# Mutational analysis of a minibinder against an Lrp/AsnC family regulator

The target is an Lrp/AsnC family transcriptional regulator from Kordiimonadales.

Target sequence: MISLDQKDKDILDLIIEDSKLSHQQIAEKINSSQASVWRRIKALEDMEVITGYGAKVNHEKLGFEMVAFAMITLNRHSRDTVGKFETAMQMSKAVLECHSITGQADYILKIQAHTIRQYEFFLNDELFRTPGVEHVQTSISLRPVKS

Starting binder: MEVEYVDDIEEFVDVLPILLPEAKIARREGESFDINLYYRKGDDRIDRKIRVRDGDRVTEYRVRQ

Co-folded model of the target and the binder:
């Protein structure tokens, strides 16, 4: 387990909210020096606590009109079937997230598609082509409340 | 529960644009209206169902075989 002090946690909270803050701006907010902030951020990156930086994107403006959450049941849980399913989901561009879950389903997916018809193609051409997929229950996101 | 059959997959998909706006309104107004989509691997095809729950009334759309 990695041990972080409070200043490391404060830096992470600031970067999570706005990664365009300069090291000087961060230093002012946490009452620290710019040099200290730089060293702490570098250490967080080196330890892979910070794994990367990215833009938050409005996917609807890019033509993705649909987000769906799909609960997947596999017909068997052999190492071979699970491995093939997880690899296929990792490789799929439509799948934004894939989680192995407890309960009645085996996995939950977050999927984006330009249209409902394109989601149907994903089901046919990718999801159900994956060995072991028995049934899928889909809930369509009506609107994002928090992202 | 009432079962409604549509002629093909294209009509099945077209049910959703009619229903989704109503689900959005119902959620905003605090009313009971829900849509669930079920897919199951069959022998040579995917079996598809849309289940709509409107208060106590349940309607299920299926593709005619």
């Amino acid at each position: 387990m990695i041990s972080l002090d409070q200043k490391d946690k404060d830096i992470l909270d600031l970067i999570i909210e706005d990664s365009k803050l300069s090291h000087q701006q961060i230093a002012e907010k946490i009452n620290s020096s710019q040099a200290s902030v730089w060293r702490r951020i570098k250490a967080l990156e080196d330890m892979e606590v910070i794994t990367g930086y990215g833009a938050k994107v409005n996917h609807e403006k890019l033509g993705f009109e649909m987000v769906a959450f799909a609960m997947i049941t596999l017909n068997r849980h052999s190492r071979d079937t699970v491995g093939k399913f997880e690899t296929a989901m990792q490789m799929s561009k439509a799948v934004l997230e894939c989680h192995s879950i407890t309960g009645q389903a085996d996995y939950i997916l977050k999927i984006q598609a330009h249209t409902i018809r394109q989601y149907e193609f994903f089901l046919n051409d990718e999801l159900f082509r994956t060995p072991g997929v028995e049934h899928v229950q889909t809930s369509i996101s009506l609107r994002p409340v928090k992202s | 529960m009432e079962v409604e059959y549509v002629d093909d997959i294209e009509e099945f998909v077209d049910v959703l644009p009619i229903l989704l706006p109503e689900a959005k309104i119902a959620r905003r107004e605090g009313e009971s209206f829900d849509i669930n989509l079920y897919y199951r691997k069959g022998d040579d095809r995917i079996d598809r169902k849309i289940r709509v729950r409107d208060g106590d009334r349940v309607t299920e759309y299926r593709v005619r075989q």

None of these binders has been made or assayed, and all structures and effects on binding are computed predictions.

## The binder's helix and the adjoining strands

Round 1 makes R27D in the binder's first helix, where the arginine rests against target loop residue L142. The predicted effect is neutral, and the starting design remains the parent. D27 keeps that contact and forms a salt bridge with target R143. Binder E10 also pairs with target R117, but V13 and R48 lose some packing, which may offset the gains.

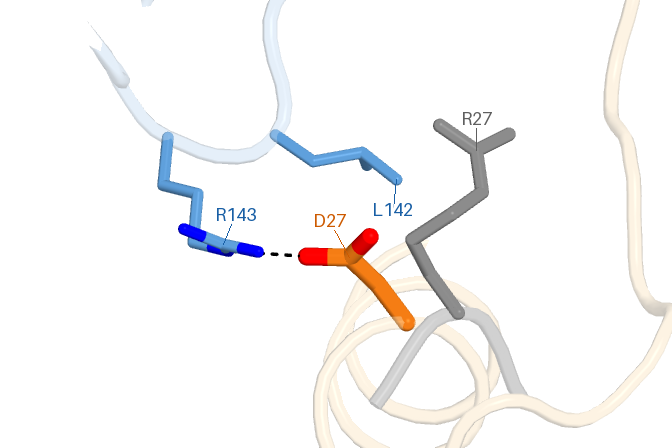
R27D beside target L142 and R143, with the old side chain gray, the new one orange and target residues blue. The close-ups each come from a single predicted structure, whose polar contacts are dashed; some don't hold up in repeat predictions, and the text doesn't count them.

Round 2 combines I9N, L37T and R48N. Helix residue I9 grazes target E120. L37, in the binder's second strand, pairs its backbone with target T138 and lies against T138 and I140, while R48, in the third strand, makes a salt bridge with target E120 and a hydrogen bond to N124. The predicted effect is strongly negative, and the binder cannot be placed reliably. Losing both a hydrophobic contact and a charge pair is a plausible cause.

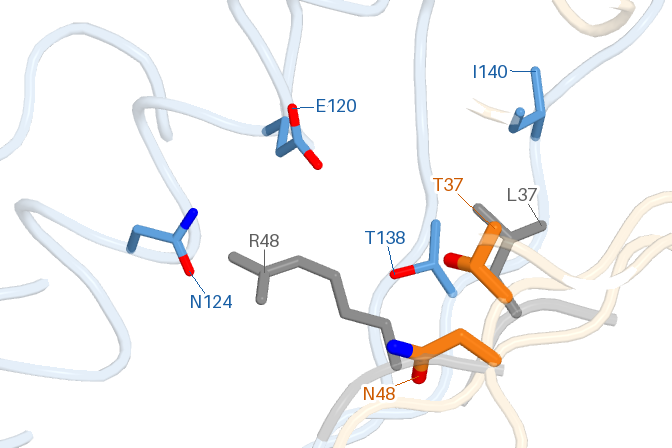
L37T and R48N with target E120, N124, T138 and I140.

In round 3, K24Y replaces a helix lysine that leans on target L142. The predicted effect is negligible, so the parent stands. The tyrosine rests on target R143 instead, apparently trading one peripheral contact for another.

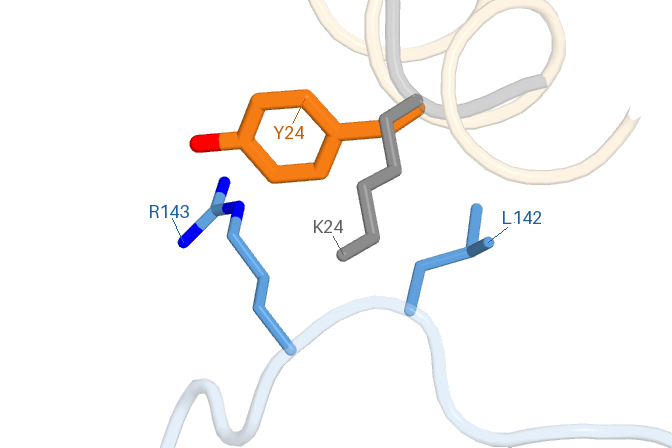
K24Y with target L142 and R143.

Round 4 pairs D14Y with Y38S. D14 forms a salt bridge from the helix to target R117, and strand residue Y38 lies against target Q137. A large negative effect is predicted, with no dependable model of the complex. The lost charge could be responsible, as could serine's smaller surface and weaker preference for strands.

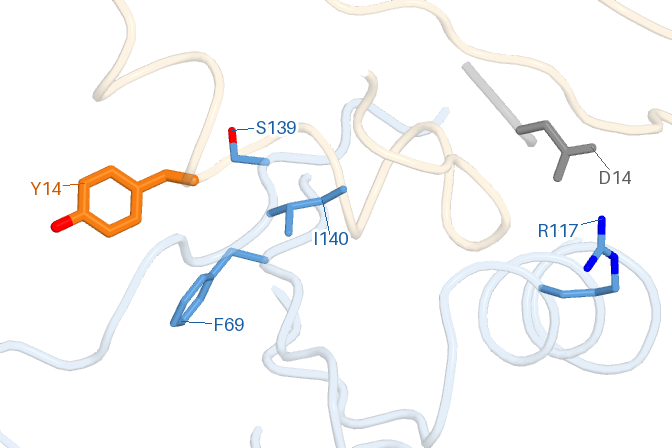
D14Y, overlaid on the parent's pose, with target F69, R117, S139 and I140.

Round 5 introduces P17R, L20F and Y39F. In the helix, P17 touches target I116 and L20 touches I140. Strand residue Y39 covers target L123, F128 and V136 and pairs its backbone with V136. The predicted effect is strongly negative, and the binding mode becomes uncertain. Arginine may be unwelcome near target R117, phenylalanine may crowd position 20, or the tyrosine hydroxyl may be needed.

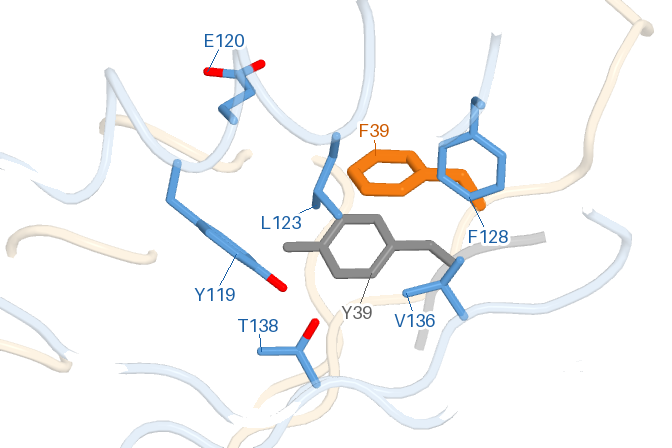
Y39F with target Y119, E120, L123, F128, V136 and T138.

Round 6 makes L37N and I46F, changing the leucine over target T138 and I140 and a third-strand isoleucine that contacts target N124 and F128. For this pair the predicted effect is heavily negative, and no trustworthy arrangement emerges. Asparagine offers I140 little hydrophobic surface, and a phenyl ring may fit poorly in the isoleucine's place.

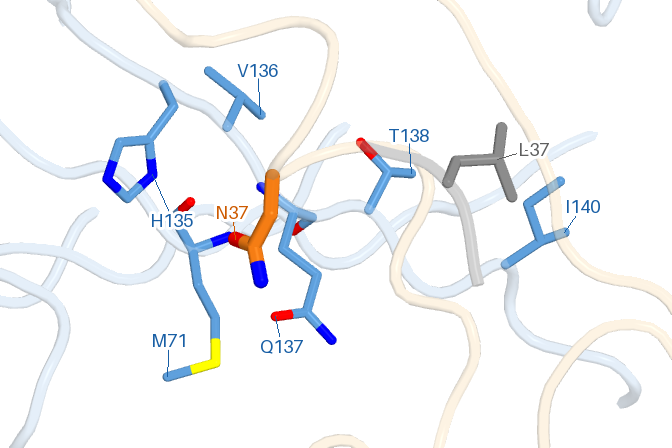
L37N, overlaid on the parent's pose, with target residues including V136, Q137, T138 and I140.

Round 7 revisits the lysine beside target L142 with K24R. The predicted effect is neutral, and the lysine stays. R24 keeps the contact and adds a hydrogen bond to the L142 backbone, while binder R48 loses its bond to target N124. Together with round 3, this suggests that position 24 is permissive.

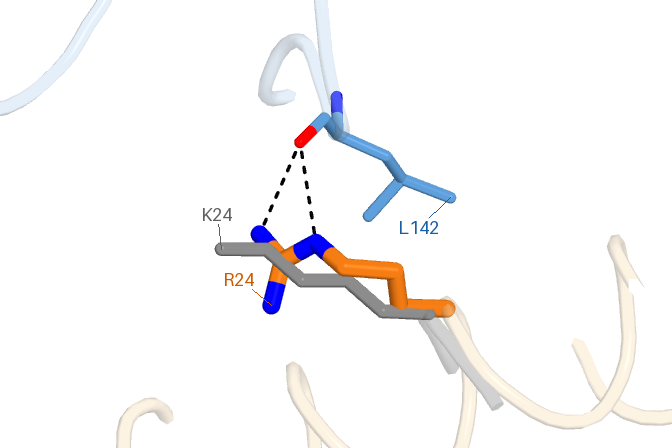
K24R beside target L142.

Round 8 changes neighboring strand residues with Y39L and R40Y. Y39 covers the target's L123, F128 and V136 patch, and R40 forms a salt bridge with target E134 and lies along H135. The predicted effect is strongly negative, leaving the binder's position unresolved. Leucine may fill the patch less well than an aromatic ring, although the change at position 40 could contribute.

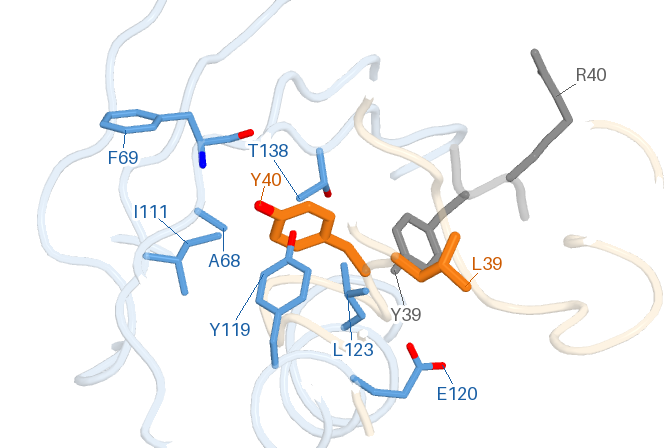
Y39L and R40Y, overlaid on the parent's pose, with target residues including Y119, E120, L123 and T138.

## The helix face toward target I116 and the loop at L142

Round 9 makes R27F, again replacing the arginine next to target L142. The predicted effect is essentially nil, and the parent is unchanged. F27 only brushes L142, and binder E10 gains its salt bridge with target R117. With a basic, an acidic and an aromatic residue faring alike, this site seems to contribute little.

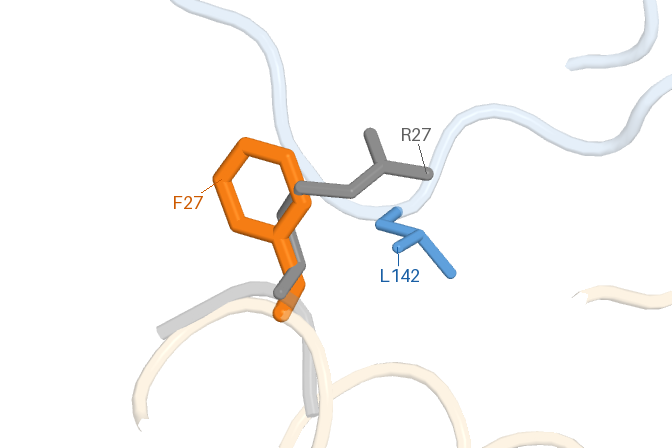
R27F beside target L142.

In round 10, L16T alters a helix leucine that spans target I116 and I140. The predicted effect of this lone mutation is strongly negative, and the complex is no longer modelled with confidence. Threonine is shorter, partly polar and less suited to a helix, so it probably fails to fill the hydrophobic space between the target's isoleucines.

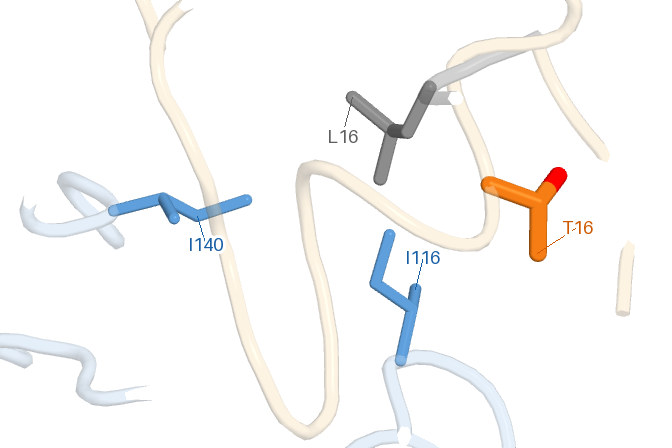
L16T, overlaid on the parent's pose, with target I116 and I140.

Round 11 combines E10A, V13R and R40M. E10 lightly touches target R117, V13 sits against target I116, R117 and E120, and R40 pairs with target E134. The outcome is a large negative predicted effect, without a reliable docked structure. One possible cause is that V13R forces a long, positive side chain into a close-packed site beside target R117.

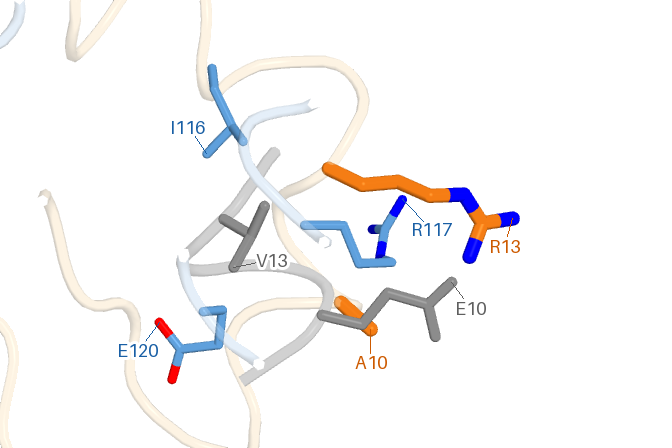
V13R and E10A with target I116, R117 and E120.

Round 12 makes E10Q, V13M and L16I, all on the helix face that meets target I116, R117, E120 and I140. The predicted effect is neutral, and none is retained. Q10 hydrogen-bonds to target R117, while M13 and I16 reproduce their predecessors' contacts. Positions 13 and 16 appear to accept different shapes when the side chains stay hydrophobic.

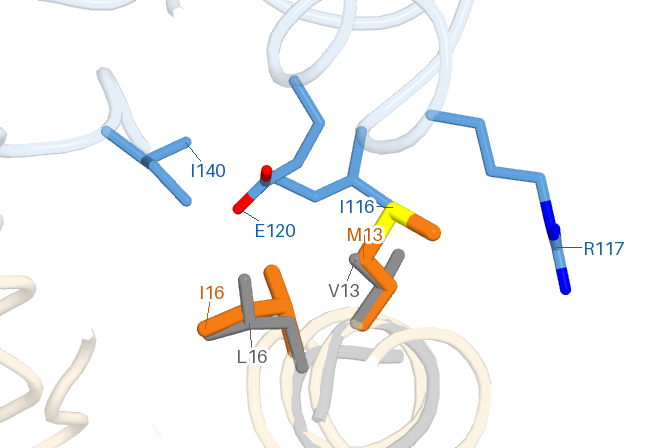
V13M and L16I with target I116, R117, E120 and I140.

## The strand alongside target E134 to T138

Round 13 pairs R28E with N36T. Helix residue R28 has no persistent contact with the target, and strand residue N36 hydrogen-bonds to target Q137. The predicted effect is positive, and this variant becomes the parent. E28 also stays clear of the target, while T36 rests against Q137 without the hydrogen bond. Binder E10 gains the R117 salt bridge, but that also occurred in neutral rounds. Threonine's preference for strands may steady the paired backbone, though a contribution from E28 cannot be excluded.

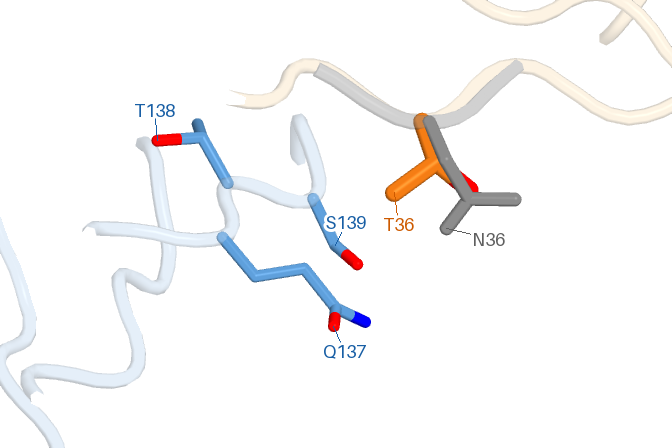
N36T with target Q137, T138 and S139.

Round 14 introduces T36S, K41Y and R48Y. T36 contacts target Q137, K41 lies against target F128 and E134 and pairs with the E134 backbone, and R48 bonds to target E120 and N124. Here the predicted effect is strongly negative. S36 leaves Q137 and only grazes T138. Y41 keeps F128 and the backbone bond but loses the packing against E134, and Y48 keeps the N124 bond without the salt bridge. Binder L16 also slips off target I140. These losses may add up, particularly as both lost positive charges faced target glutamates.

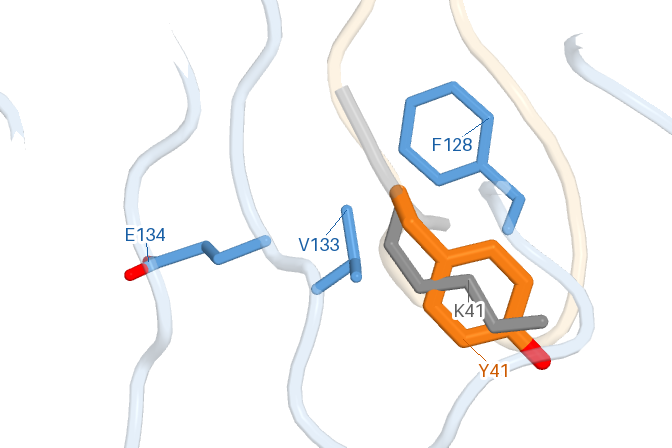
K41Y with target F128, V133 and E134.

Round 15 makes F12L, L37N and R40N. Helix residue F12 skims target E120, L37 covers target T138 and I140, and R40 engages target E134 and H135. The predicted effect is negative. L12 has no lasting target contact, and N40 hydrogen-bonds to H135 but gives up the salt bridge. N37 keeps the backbone pairing and adds a hydrogen bond to the T138 backbone, yet no longer reaches I140. The new polar bonds apparently do not repay the lost contacts.

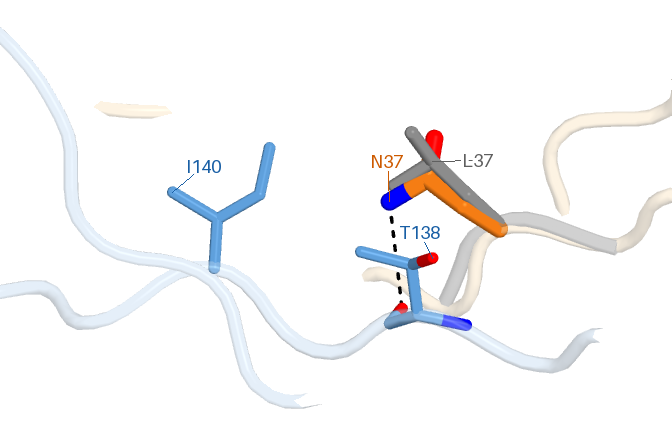
L37N with target T138 and I140.

Round 16 combines F12H, Y39L and K41N. F12 is at the margin of target E120, and K41 meets target F128 and E134. In this parent, Y39 contacts target Y119, L123, F128 and V136 and hydrogen-bonds to E120. The predicted effect is severely negative, with no credible placement of the binder. As in round 8, removal of the tyrosine is a likely contributor, but it is again accompanied by other changes.

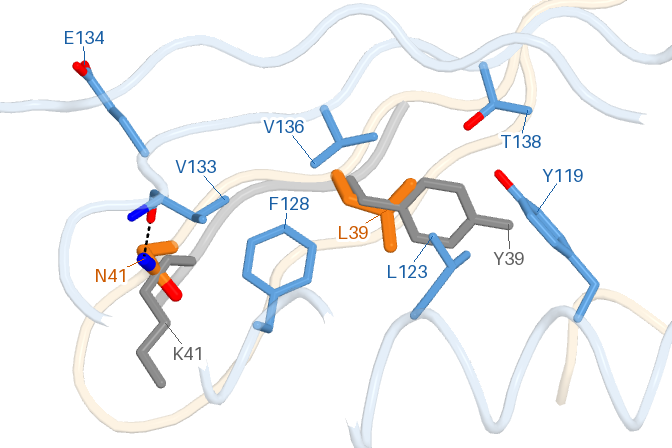
Y39L and K41N with target Y119, L123, F128, V133, E134, V136 and T138.

## Contacts around target I116 and H135

Round 17 makes V13I, L16I and R40K. V13 meets target I116, R117 and E120, L16 spans target I116 and I140, and R40 engages target E134 and H135. A positive effect is predicted, and all three mutations pass into the new parent. I13 keeps R117 and E120, I16 keeps I116, and K40 keeps H135 without the E134 salt bridge. The contacts only diminish, so they do not explain the gain, but they do suggest that this salt bridge is dispensable.

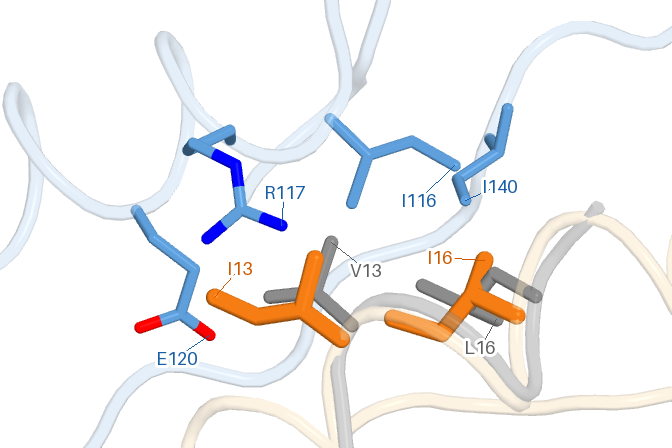
V13I and L16I with target I116, R117, E120 and I140.

Round 18 introduces E10Y, K40Y and I46V. E10 forms a salt bridge with target R117, K40 lies along target H135, and I46 touches target N124 and F128. The predicted effect is negative, so the parent is kept. Y10 rests on R117 without charge pairing, Y40 still meets H135, and the shorter V46 reaches only F128. Those losses may outweigh the packing that binder I13 and Y39 gain with target I116 and E120, respectively.

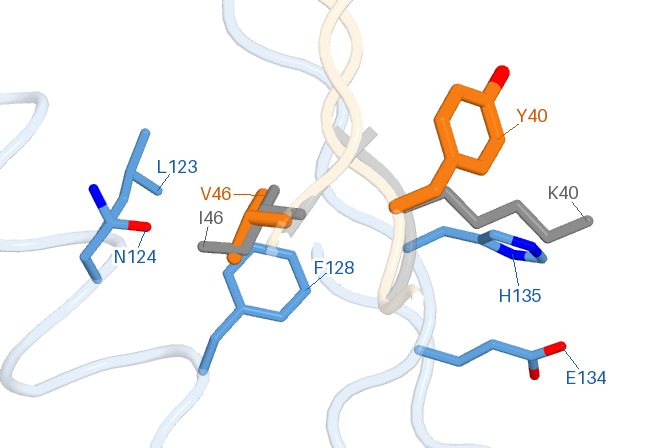
K40Y and I46V with target L123, N124, F128, E134 and H135.

In round 19, P17E replaces the helix proline that lies against target I116. The predicted effect is positive, and the mutation is kept. E17 makes only slight contact with I116, but binder I13 regains that residue, and binder F12 and Y39 settle against target E120. Replacing proline restores a backbone hydrogen-bond donor, which may let the helix seat better. The negative charge may also suit the vicinity of target R117, although no salt bridge from E17 is modelled.

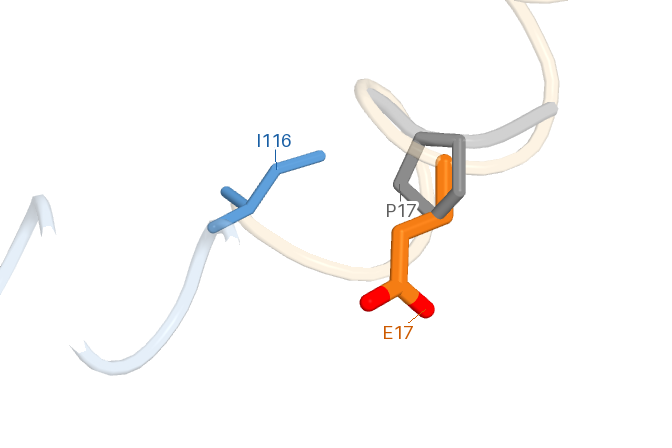
P17E beside target I116.

## The resulting interface

The best design is the round 19 variant, which carries V13I, L16I, P17E, R28E, N36T and R40K. Its predicted improvement over the start is large, and its interface is modelled with confidence.

Final binder: MEVEYVDDIEEFIDVIEILLPEAKIAREEGESFDITLYYKKGDDRIDRKIRVRDGDRVTEYRVRQ

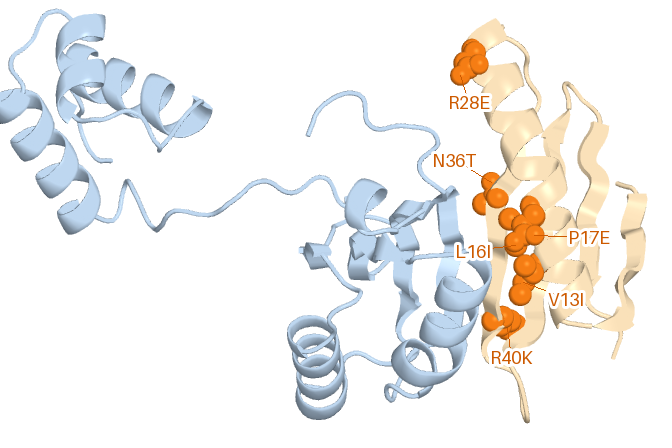
The final complex, with the target pale blue, the binder pale orange and side chains that differ from the start shown as orange spheres.

The predictions favor a binder strand that pairs with the target's backbone at E134, V136 and T138, through binder positions 41, 39 and 37. The preferred side chains are leucine at 37 to reach target I140, tyrosine at 39 to cover the L123, F128 and V136 patch and bond to E120, and lysine at 41 beside F128 and E134. Threonine at 36, tyrosine at 38 and lysine at 40 suit the surface of target Q137 and H135. On the next strand, I46 lies against target F128 and N124, and R48 pairs with target E120. These preferences are inferred from mutations made in groups.

In the helix, the predictions favor aliphatic residues at 13 and 16 against target I116, leucine at 20 against I140, and glutamate at 10 opposite R117. Single mutations give the clearest guidance: threonine at 16 is strongly disfavored, glutamate is preferred to proline at 17, and positions 24 and 27 tolerate varied side chains without predicted benefit. More tentatively, the predictions argue against arginine at 13, small polar residues at 37, replacing Y39, and removing the positive charges at 41 and 48.